Designing an antibody Fv against the peroxide-responsive repressor PerR

The starting design was an antibody Fv that sat across a largely helical face of PerR, a bacterial peroxide-responsive repressor, touching it with both variable domains. All structures and binding effects described here were computed, not measured.

The target sequence: MITDGKDQTNMQNITDELLNKGIKPSFIRVSVLNYLRSSFDHPTIDLIYNSLKPTIPTLSKTSVYNTVELLADFDLINVVTIDKNESRYDGNIEFHGHFKCEKCNKLYDFRLLNLVYGDLEGFSIKSKDVYFTGVCRKCLKVYL

The starting design: VH: EVKLLESGPGLVQPSQTLSLTCTVSGFSLTSYSVSWVRQPPGKGLEWIAAIKPEDIKSYNSALKSRLSINRDTSKSQVFLKMNSLQTEDTAIYFCTRDRPGGRPEYWGPGTMVTVSS VL: DIQMTQSPPSLSASLGDKVTITCQASQDIDMYLAWYQQKPGKAPRQLIRYISLLELGTPSRFSGSGSGRDFSFSISNVASEDIASYYCLQWGDGVTFGAGTKLEIK

Here is the predicted structure of the unmutated complex.
Amino acid sequence: MITDGKDQTNMQNITDELLNKGIKPSFIRVSVLNYLRSSFDHPTIDLIYNSLKPTIPTLSKTSVYNTVELLADFDLINVVTIDKNESRYDGNIEFHGHFKCEKCNKLYDFRLLNLVYGDLEGFSIKSKDVYFTGVCRKCLKVYL
Amino acid sequence: EVKLLESGPGLVQPSQTLSLTCTVSGFSLTSYSVSWVRQPPGKGLEWIAAIKPEDIKSYNSALKSRLSINRDTSKSQVFLKMNSLQTEDTAIYFCTRDRPGGRPEYWGPGTMVTVSS
Amino acid sequence: DIQMTQSPPSLSASLGDKVTITCQASQDIDMYLAWYQQKPGKAPRQLIRYISLLELGTPSRFSGSGSGRDFSFSISNVASEDIASYYCLQWGDGVTFGAGTKLEIK
Repeated sequence: MITDGKDQTNMQNITDELLNKGIKPSFIRVSVLNYLRSSFDHPTIDLIYNSLKPTIPTLSKTSVYNTVELLADFDLINVVTIDKNESRYDGNIEFHGHFKCEKCNKLYDFRLLNLVYGDLEGFSIKSKDVYFTGVCRKCLKVYL
Repeated sequence: EVKLLESGPGLVQPSQTLSLTCTVSGFSLTSYSVSWVRQPPGKGLEWIAAIKPEDIKSYNSALKSRLSINRDTSKSQVFLKMNSLQTEDTAIYFCTRDRPGGRPEYWGPGTMVTVSS
Repeated sequence: DIQMTQSPPSLSASLGDKVTITCQASQDIDMYLAWYQQKPGKAPRQLIRYISLLELGTPSRFSGSGSGRDFSFSISNVASEDIASYYCLQWGDGVTFGAGTKLEIK
């Protein structure tokens, strides 16, 4: 099977990341992390499962749940909770924001150049999440 | 603030059906799994059922034939039913908010259920 | 269903002792092993996840180790606030608690 050279480098980098965290690099773990690092659609558990099942016939939803929890707890992925109806997963661990369009429900990533906040002296911050909601450019054109 | 609160009948008779409610706040049932765990007096913890965000249900295999778990996401409530109660079903019943894989993270205070004639 | 064999069922220690509790799974559970503490009259609280990863607020005198099917939980410098029952939990396939270990301070 001929693979893209970028795919081979990504799989080795993923294997190395797991090893550096003390995680045994199973095929399921490597496949889920690779999928999330290559995906920009912020998938749900169902989408992850359905996308990988053809490649991993023994895959169960339990294995997907266990894998995303493990990856999130070791800071290899993020959980996006902007949509209260379902959790989504993001392989991009660099700090950034999420925008939800209220018209089409599409979720967009955007760069955070700076975040200024106050009134947290003496607090221990576990995570920072920046969520915007509104109407995306595509949906605004429909109404203009 | 994440909170869970169990409510139930307290005293029930053998052969009856137990109905328990877990009322949650501080999170959505569409985002987090909830489990039921019981503890007979003076004994250990026993996981009995869970319901996941996608309405996926799982049960302890030894109890499965007597159990039903459901939820009402608009009311932030999870329901447990257990048929054909026996005296060994006497326990404190906890509900939990779980991590995605099913590991309990937040616990309610529990509600005591006594099965006695 | 996966069985979890926890021992000992009870344990008596002096302040400052090191104590060790073990759990054995009936099959390989990978890294999916946690330890819970339950103080008398209270709901359980998670101390350790993924065999050895301490929860926020768990003192460093608590530790976990093991792999595959065999796991250990240790308390160094046992303190009076450690009086509790301790449970292992697996979530690799279904969810199963060990039978528990009651720790008393003599």

Binder residues are marked VH or VL and numbered sequentially along each chain, not by an antibody scheme. At the centre, a target helix presented the acidic Glu69 and Asp73. VH Arg99 and Arg103 formed salt bridges with both, and VL Arg49 with Asp73. On one side, VL Tyr50 lay against target Leu70 and Phe74, and VL Asp30 paired with target Arg29. On the other, VH Lys52 and Glu54 met target Tyr65, while VH Ser28 and Thr30 hydrogen-bonded to the backbone of target Lys84.

The first variant combined VH Thr30Ser with VL Leu53Lys, and its predicted affinity was higher. VL Lys53 kept leucine's contact with target Phe74 and added a salt bridge and a hydrogen bond to target Asp73, while VH Ser30 lost the bond to target Lys84. Lysine, a hydrocarbon chain with a charged tip, plausibly suited this aromatic and acidic pair, but neither mutation was tested alone. Both were carried forward.

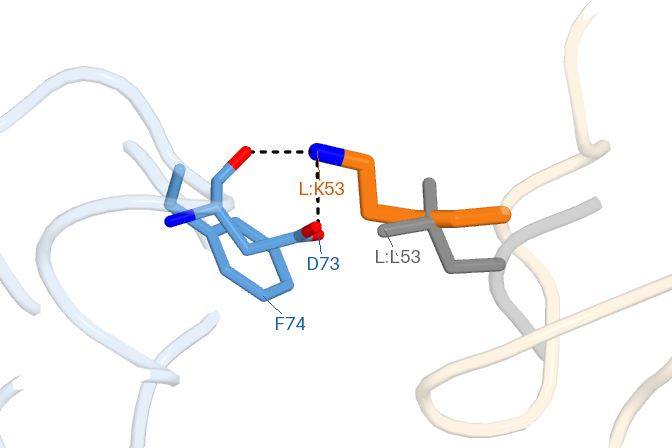
VL Leu53Lys beside target Asp73 and Phe74, with the old side chain gray, the new one orange and target residues blue. The close-ups each come from a single predicted structure, whose polar contacts are dashed; the text goes by what most predictions agree on, which may be fewer bonds.

VL Asp30Gln had a negative predicted effect relative to the best design so far. The salt bridge with target Arg29 became a hydrogen bond, and VL Tyr32 lost its own bond to that arginine. A neutral amide was probably a poorer partner for the positive charge.

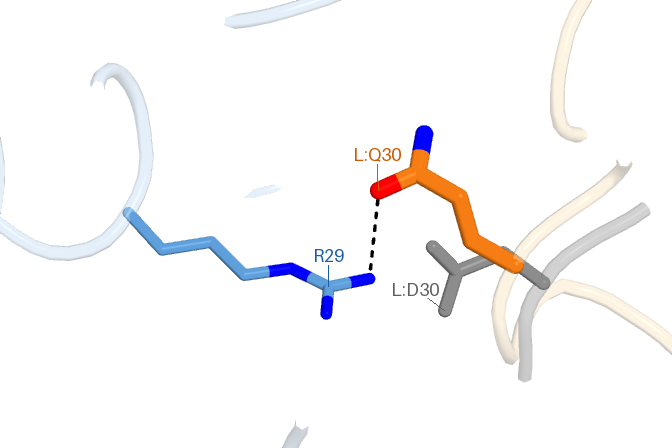
VL Asp30Gln beside target Arg29.

With VH Gly101Leu and VL Asp30Leu, predicted affinity was far lower. The complex could not be modelled reliably, leaving the new contacts unknown. Leucine could not replace the salt bridge to target Arg29, and may have been too bulky where glycine had grazed target Tyr65 and Asn66.

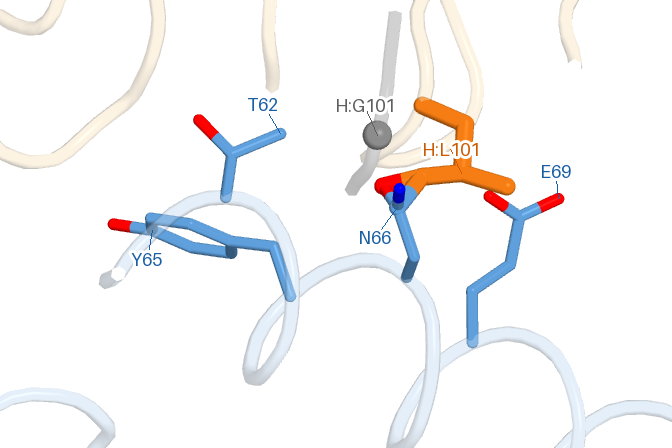
VH Gly101Leu near target Thr62, Tyr65, Asn66 and Glu69.

VL Tyr50Asn lowered predicted affinity. Asparagine still touched target Leu70 and Phe74, but lost tyrosine's hydrogen bond to the Leu70 backbone and its packing against Asp73. The large ring apparently covered this stretch of helix better than a short amide.

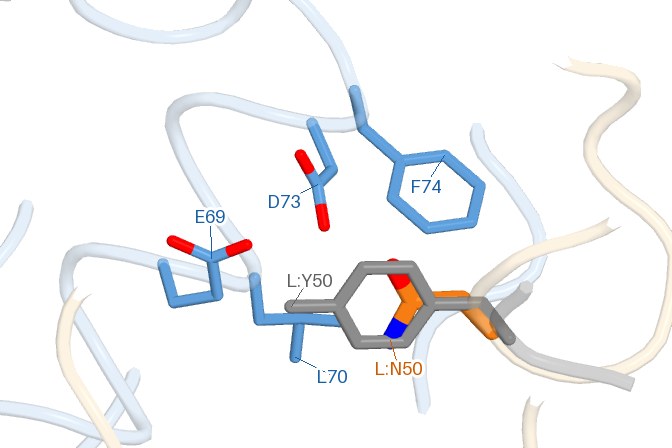
VL Tyr50Asn beside target Glu69, Leu70, Asp73 and Phe74.

The predicted effect of VH Gly101Ala with VL Tyr32Leu was strongly negative. No dependable binding arrangement emerged. VL Tyr32 had rested on target Asn66 and hydrogen-bonded to Arg29, a bond that leucine's side chain cannot make. Even a methyl group at VH 101 may also have disturbed the loop.

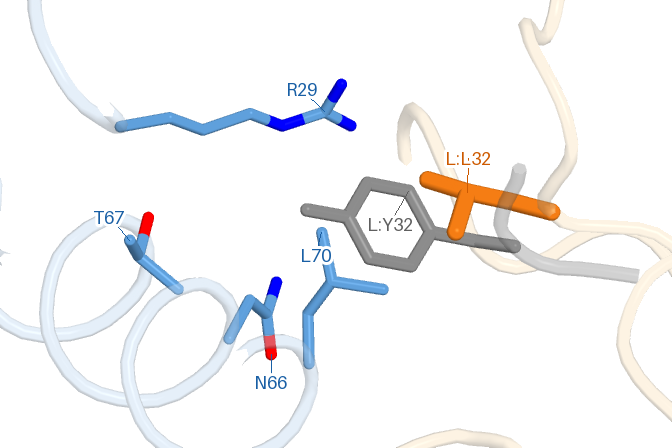
VL Tyr32Leu near target Arg29, Asn66, Thr67 and Leu70.

VL Asp30Glu gave lower predicted affinity. The salt bridge with target Arg29 remained, so the contacts did not explain the result. Together with the glutamine variant, it suggested that aspartate's shorter length mattered and that charge alone was not enough.

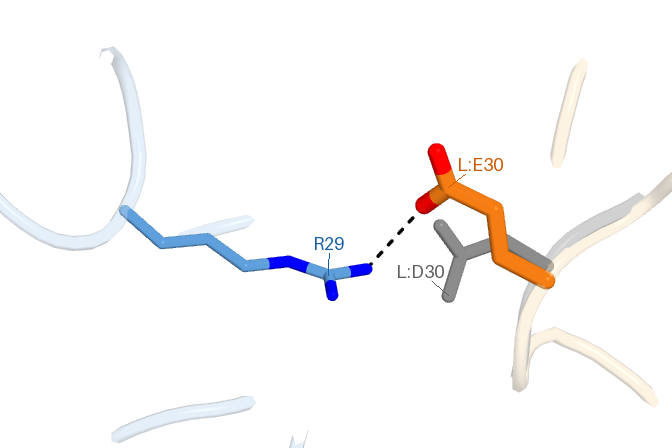
VL Asp30Glu beside target Arg29.

VH Tyr32Asp and VH Pro100Met together had a positive predicted effect. Methionine kept proline's contacts with target Tyr65 and Glu69 and reached on to Val79, whereas VH 32 made no consistent contact before or after. The Fv shifted: VH Ser30 bonded to the backbone of target Lys84, and VH Glu54 settled against target Thr44, giving up a salt bridge with Lys61 but escaping the like charge of Asp46. Longer hydrophobic reach and the new seating may both have helped, though the two mutations' shares were not separated. This became the best design so far.

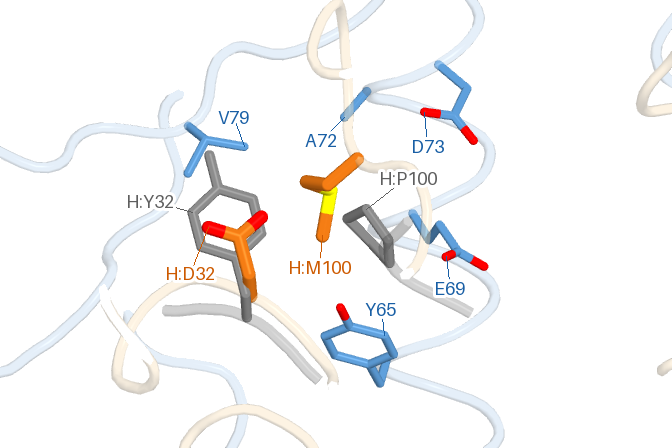
VH Pro100Met and VH Tyr32Asp with target Tyr65, Glu69 and Val79, the old binder laid onto the new pose.

Predicted affinity was lower for VH Pro53Val with VH Arg99Tyr. Valine touched target Tyr65 as proline had, but tyrosine lost arginine's salt bridge with target Asp73 and found no lasting contact. VH Gly101 and VL Tyr50 also lost hydrogen bonds to Asp73, making poorer engagement of that acid a plausible cause.

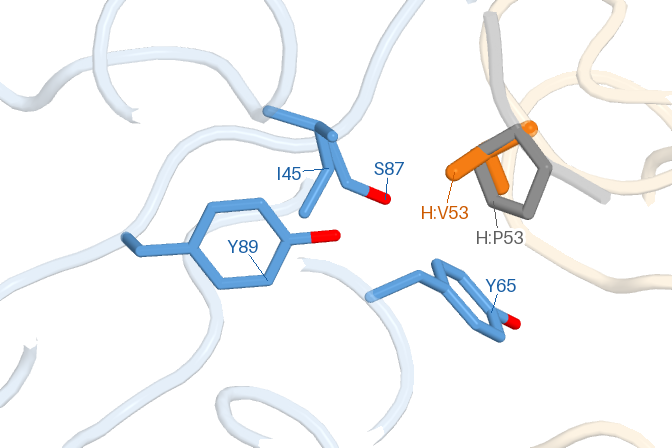
VH Pro53Val near target Ile45, Tyr65, Ser87 and Tyr89.

Pairing VH Ser30Thr with VH Met100Leu produced a negative predicted effect. Branched, shorter leucine held target Tyr65 but not Glu69 or Val79, and threonine bonded to the target backbone at Asn85 instead of Lys84. The Fv moved, and VH Glu54 left target Thr44 and Ile45. Either mutation could have unsettled the fit.

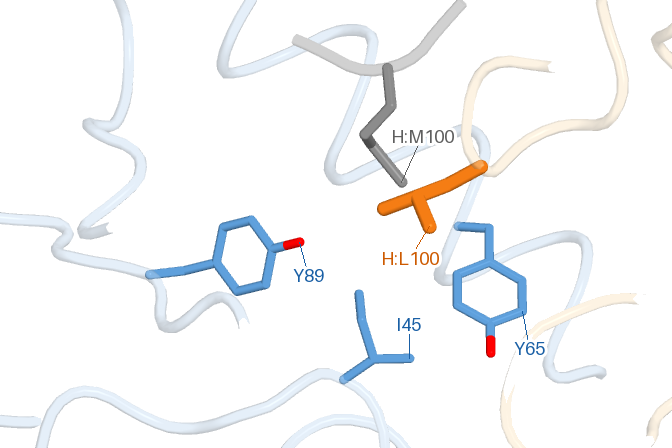
VH Met100Leu near target Ile45, Tyr65 and Tyr89, the old binder laid onto the new pose.

VH Glu54Asn with VL Trp91His made predicted affinity much lower. Glutamate had packed against target Thr44 and Ile45 and bonded to the backbone of Ile45 and Asp46; asparagine managed only a hydrogen bond to Asp46. VL 91 made just glancing contact either way. The contacts thus pointed toward VH 54, although the tryptophan may have supported the Fv itself.

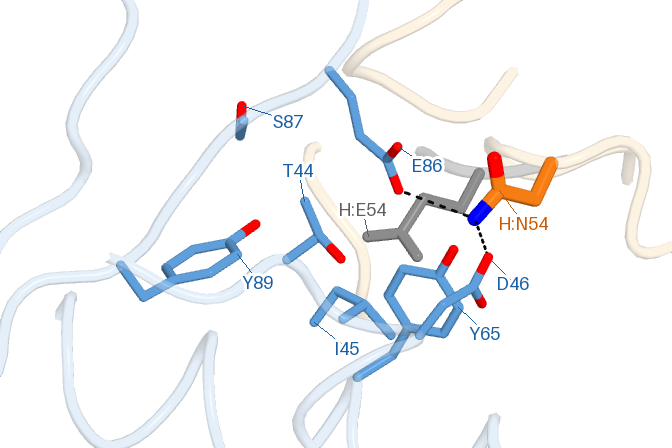
VH Glu54Asn beside target Thr44, Ile45, Asp46 and Tyr65.

On its own, VH Lys52Phe had a large negative predicted effect. Lysine had lain against target Tyr65, which phenylalanine scarcely reached, and VH Glu54 lost its hold on target Thr44 and Ile45 and came near the charge of Asp46. The rigid ring seemingly could not fit as the flexible chain had, even beside an aromatic partner.

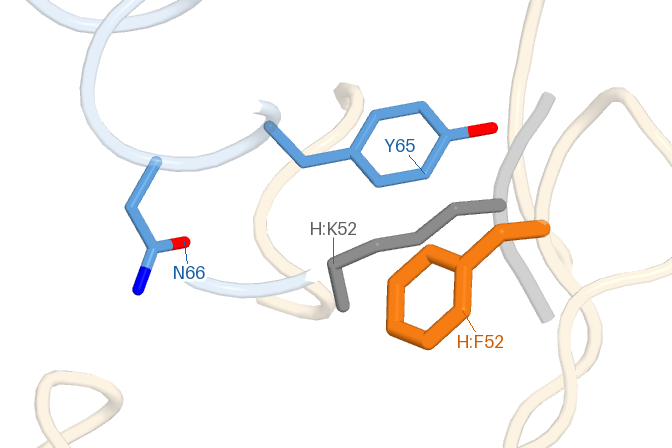
VH Lys52Phe beside target Tyr65 and Asn66.

For VH Met100Arg with VL Trp91Asn, predicted affinity was far lower. Arginine retained target Tyr65 and Glu69, adding a bond from its backbone to the latter, but lost Val79. VL 91 stayed marginal, while VH Ser30, Lys52 and Glu54 all lost contacts. A charged tip may have suited this hydrophobic patch poorly, though removing the tryptophan could again have contributed.

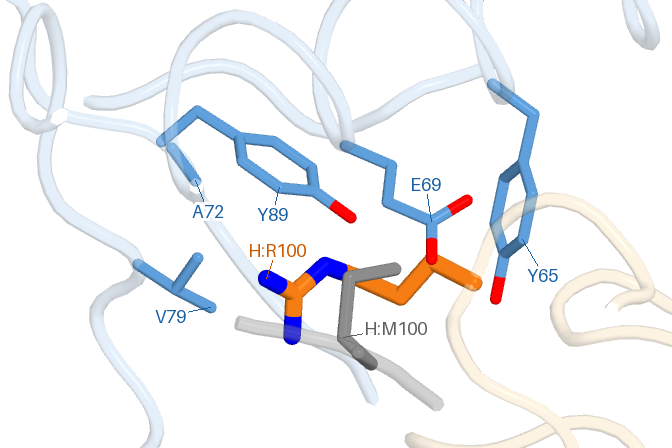
VH Met100Arg near target Tyr65, Glu69 and Val79, the old binder laid onto the new pose.

The variant carrying VH Ser28Asp and VH Gly101Ser showed a negative predicted effect. VH 28 lost its hydrogen bond to the backbone of target Lys84, perhaps because aspartate lacks serine's hydroxyl donor. VH 101 exchanged a bond from its backbone to target Asp73 for a hydrogen bond to Glu69, and VH Glu54 slipped off target Thr44 and Ile45.

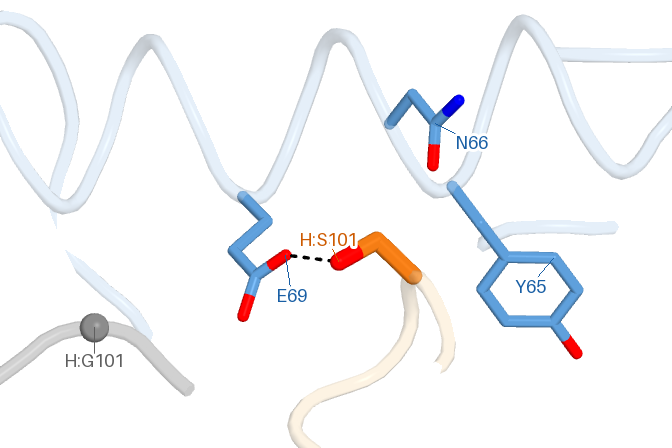
VH Gly101Ser near target Tyr65, Asn66 and Glu69, the old binder laid onto the new pose.

VH Arg99Ile and VL Tyr32Trp sharply lowered predicted affinity. The Fv could not be placed with confidence, so only the old contacts offered clues. Isoleucine could not form arginine's salt bridge with target Asp73, and the larger tryptophan lacked tyrosine's hydroxyl for bonding to target Arg29.

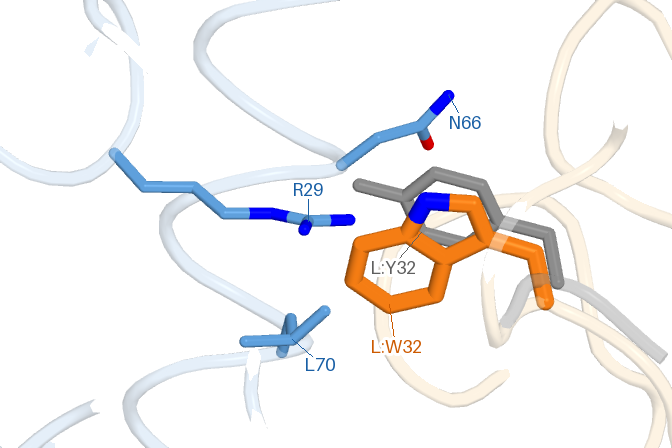
VL Tyr32Trp near target Arg29, Asn66 and Leu70, the variant laid onto the earlier design's pose.

VH Ser30Thr with VL Lys53Leu restored two starting residues, and the predicted effect was strongly negative. Leucine only skimmed target Phe74, where lysine had packed. As in the earlier Ser30Thr variant, the hydrogen bond moved from target Lys84 to Asn85, and VH Glu54 left target Thr44 and Ile45. This supported the serine and lysine as a pair without separating their roles.

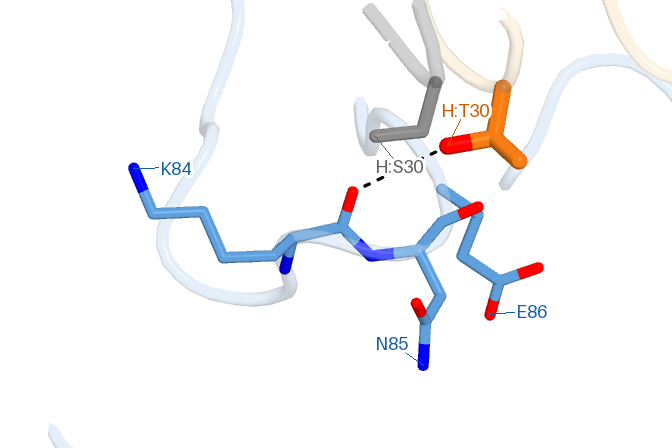
VH Thr30 in place of Ser30, beside target Lys84, Asn85 and Glu86.

VH Asp98Arg gave higher predicted affinity and was kept. Aspartate had made no stable target contact, whereas arginine formed salt bridges with both target Glu69 and Asp73. VH Met100 also gained contact with target Tyr89. Reversing the charge probably helped by giving the acidic helix a long, complementary side chain.

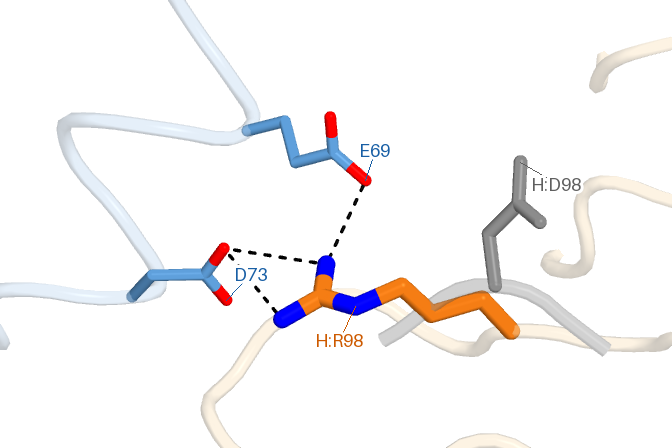
VH Asp98Arg beside target Glu69 and Asp73.

That variant was the best overall, carrying VH Thr30Ser, Tyr32Asp, Asp98Arg and Pro100Met, along with VL Leu53Lys. Its predicted affinity was far higher than that of the starting design, and its interface was modelled with confidence.

The final design: VH: EVKLLESGPGLVQPSQTLSLTCTVSGFSLSSDSVSWVRQPPGKGLEWIAAIKPEDIKSYNSALKSRLSINRDTSKSQVFLKMNSLQTEDTAIYFCTRRRMGGRPEYWGPGTMVTVSS VL: DIQMTQSPPSLSASLGDKVTITCQASQDIDMYLAWYQQKPGKAPRQLIRYISKLELGTPSRFSGSGSGRDFSFSISNVASEDIASYYCLQWGDGVTFGAGTKLEIK

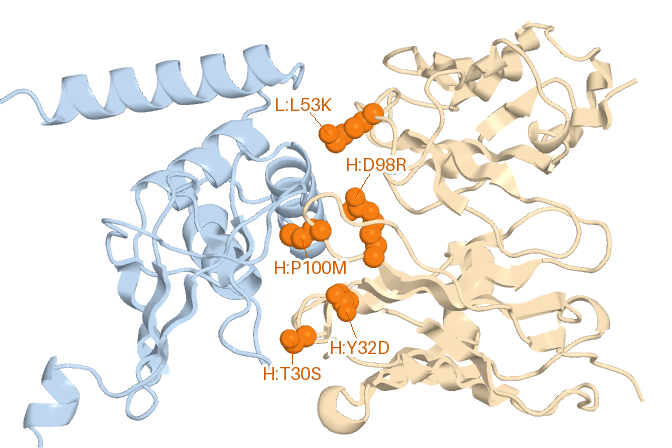
The whole final complex, with the target pale blue, the binder pale orange and side chains that differ from the start as orange spheres.

Against this face of PerR, the predictions favored positive charge placed to reach target Glu69 and Asp73, supplied in the end by VH Arg98 and VL Arg49. Beside it they favored a long, flexible, nonpolar side chain, with VH Met100 spanning target Tyr65, Val68, Ala72, Val79 and Tyr89. Glycines at VH 101 and 102 offered their backbones to target Asp73. On the VL side, the preferred residues were an aromatic Tyr50 over target Leu70 and Phe74, Lys53 against target Phe74, and a short, acidic Asp30 with Tyr32 at target Arg29. On the VH side, they were small, polar Ser28 and Ser30 at the target Lys84 backbone, flexible Lys52 along target Tyr65, and Glu54 seated on target Thr44 and Ile45.

The predictions most directly disfavored phenylalanine at VH 52, a small amide at VL 50 and longer side chains at VL 30. Replacing VH Arg99, Met100 or Gly101, or VL Tyr32 or Trp91, also lowered predicted affinity each time, though always alongside a second mutation. Many poorer variants displaced VH Glu54 toward the charge of target Asp46, so the predictions favored mutations that added contacts while leaving that edge of the interface seated.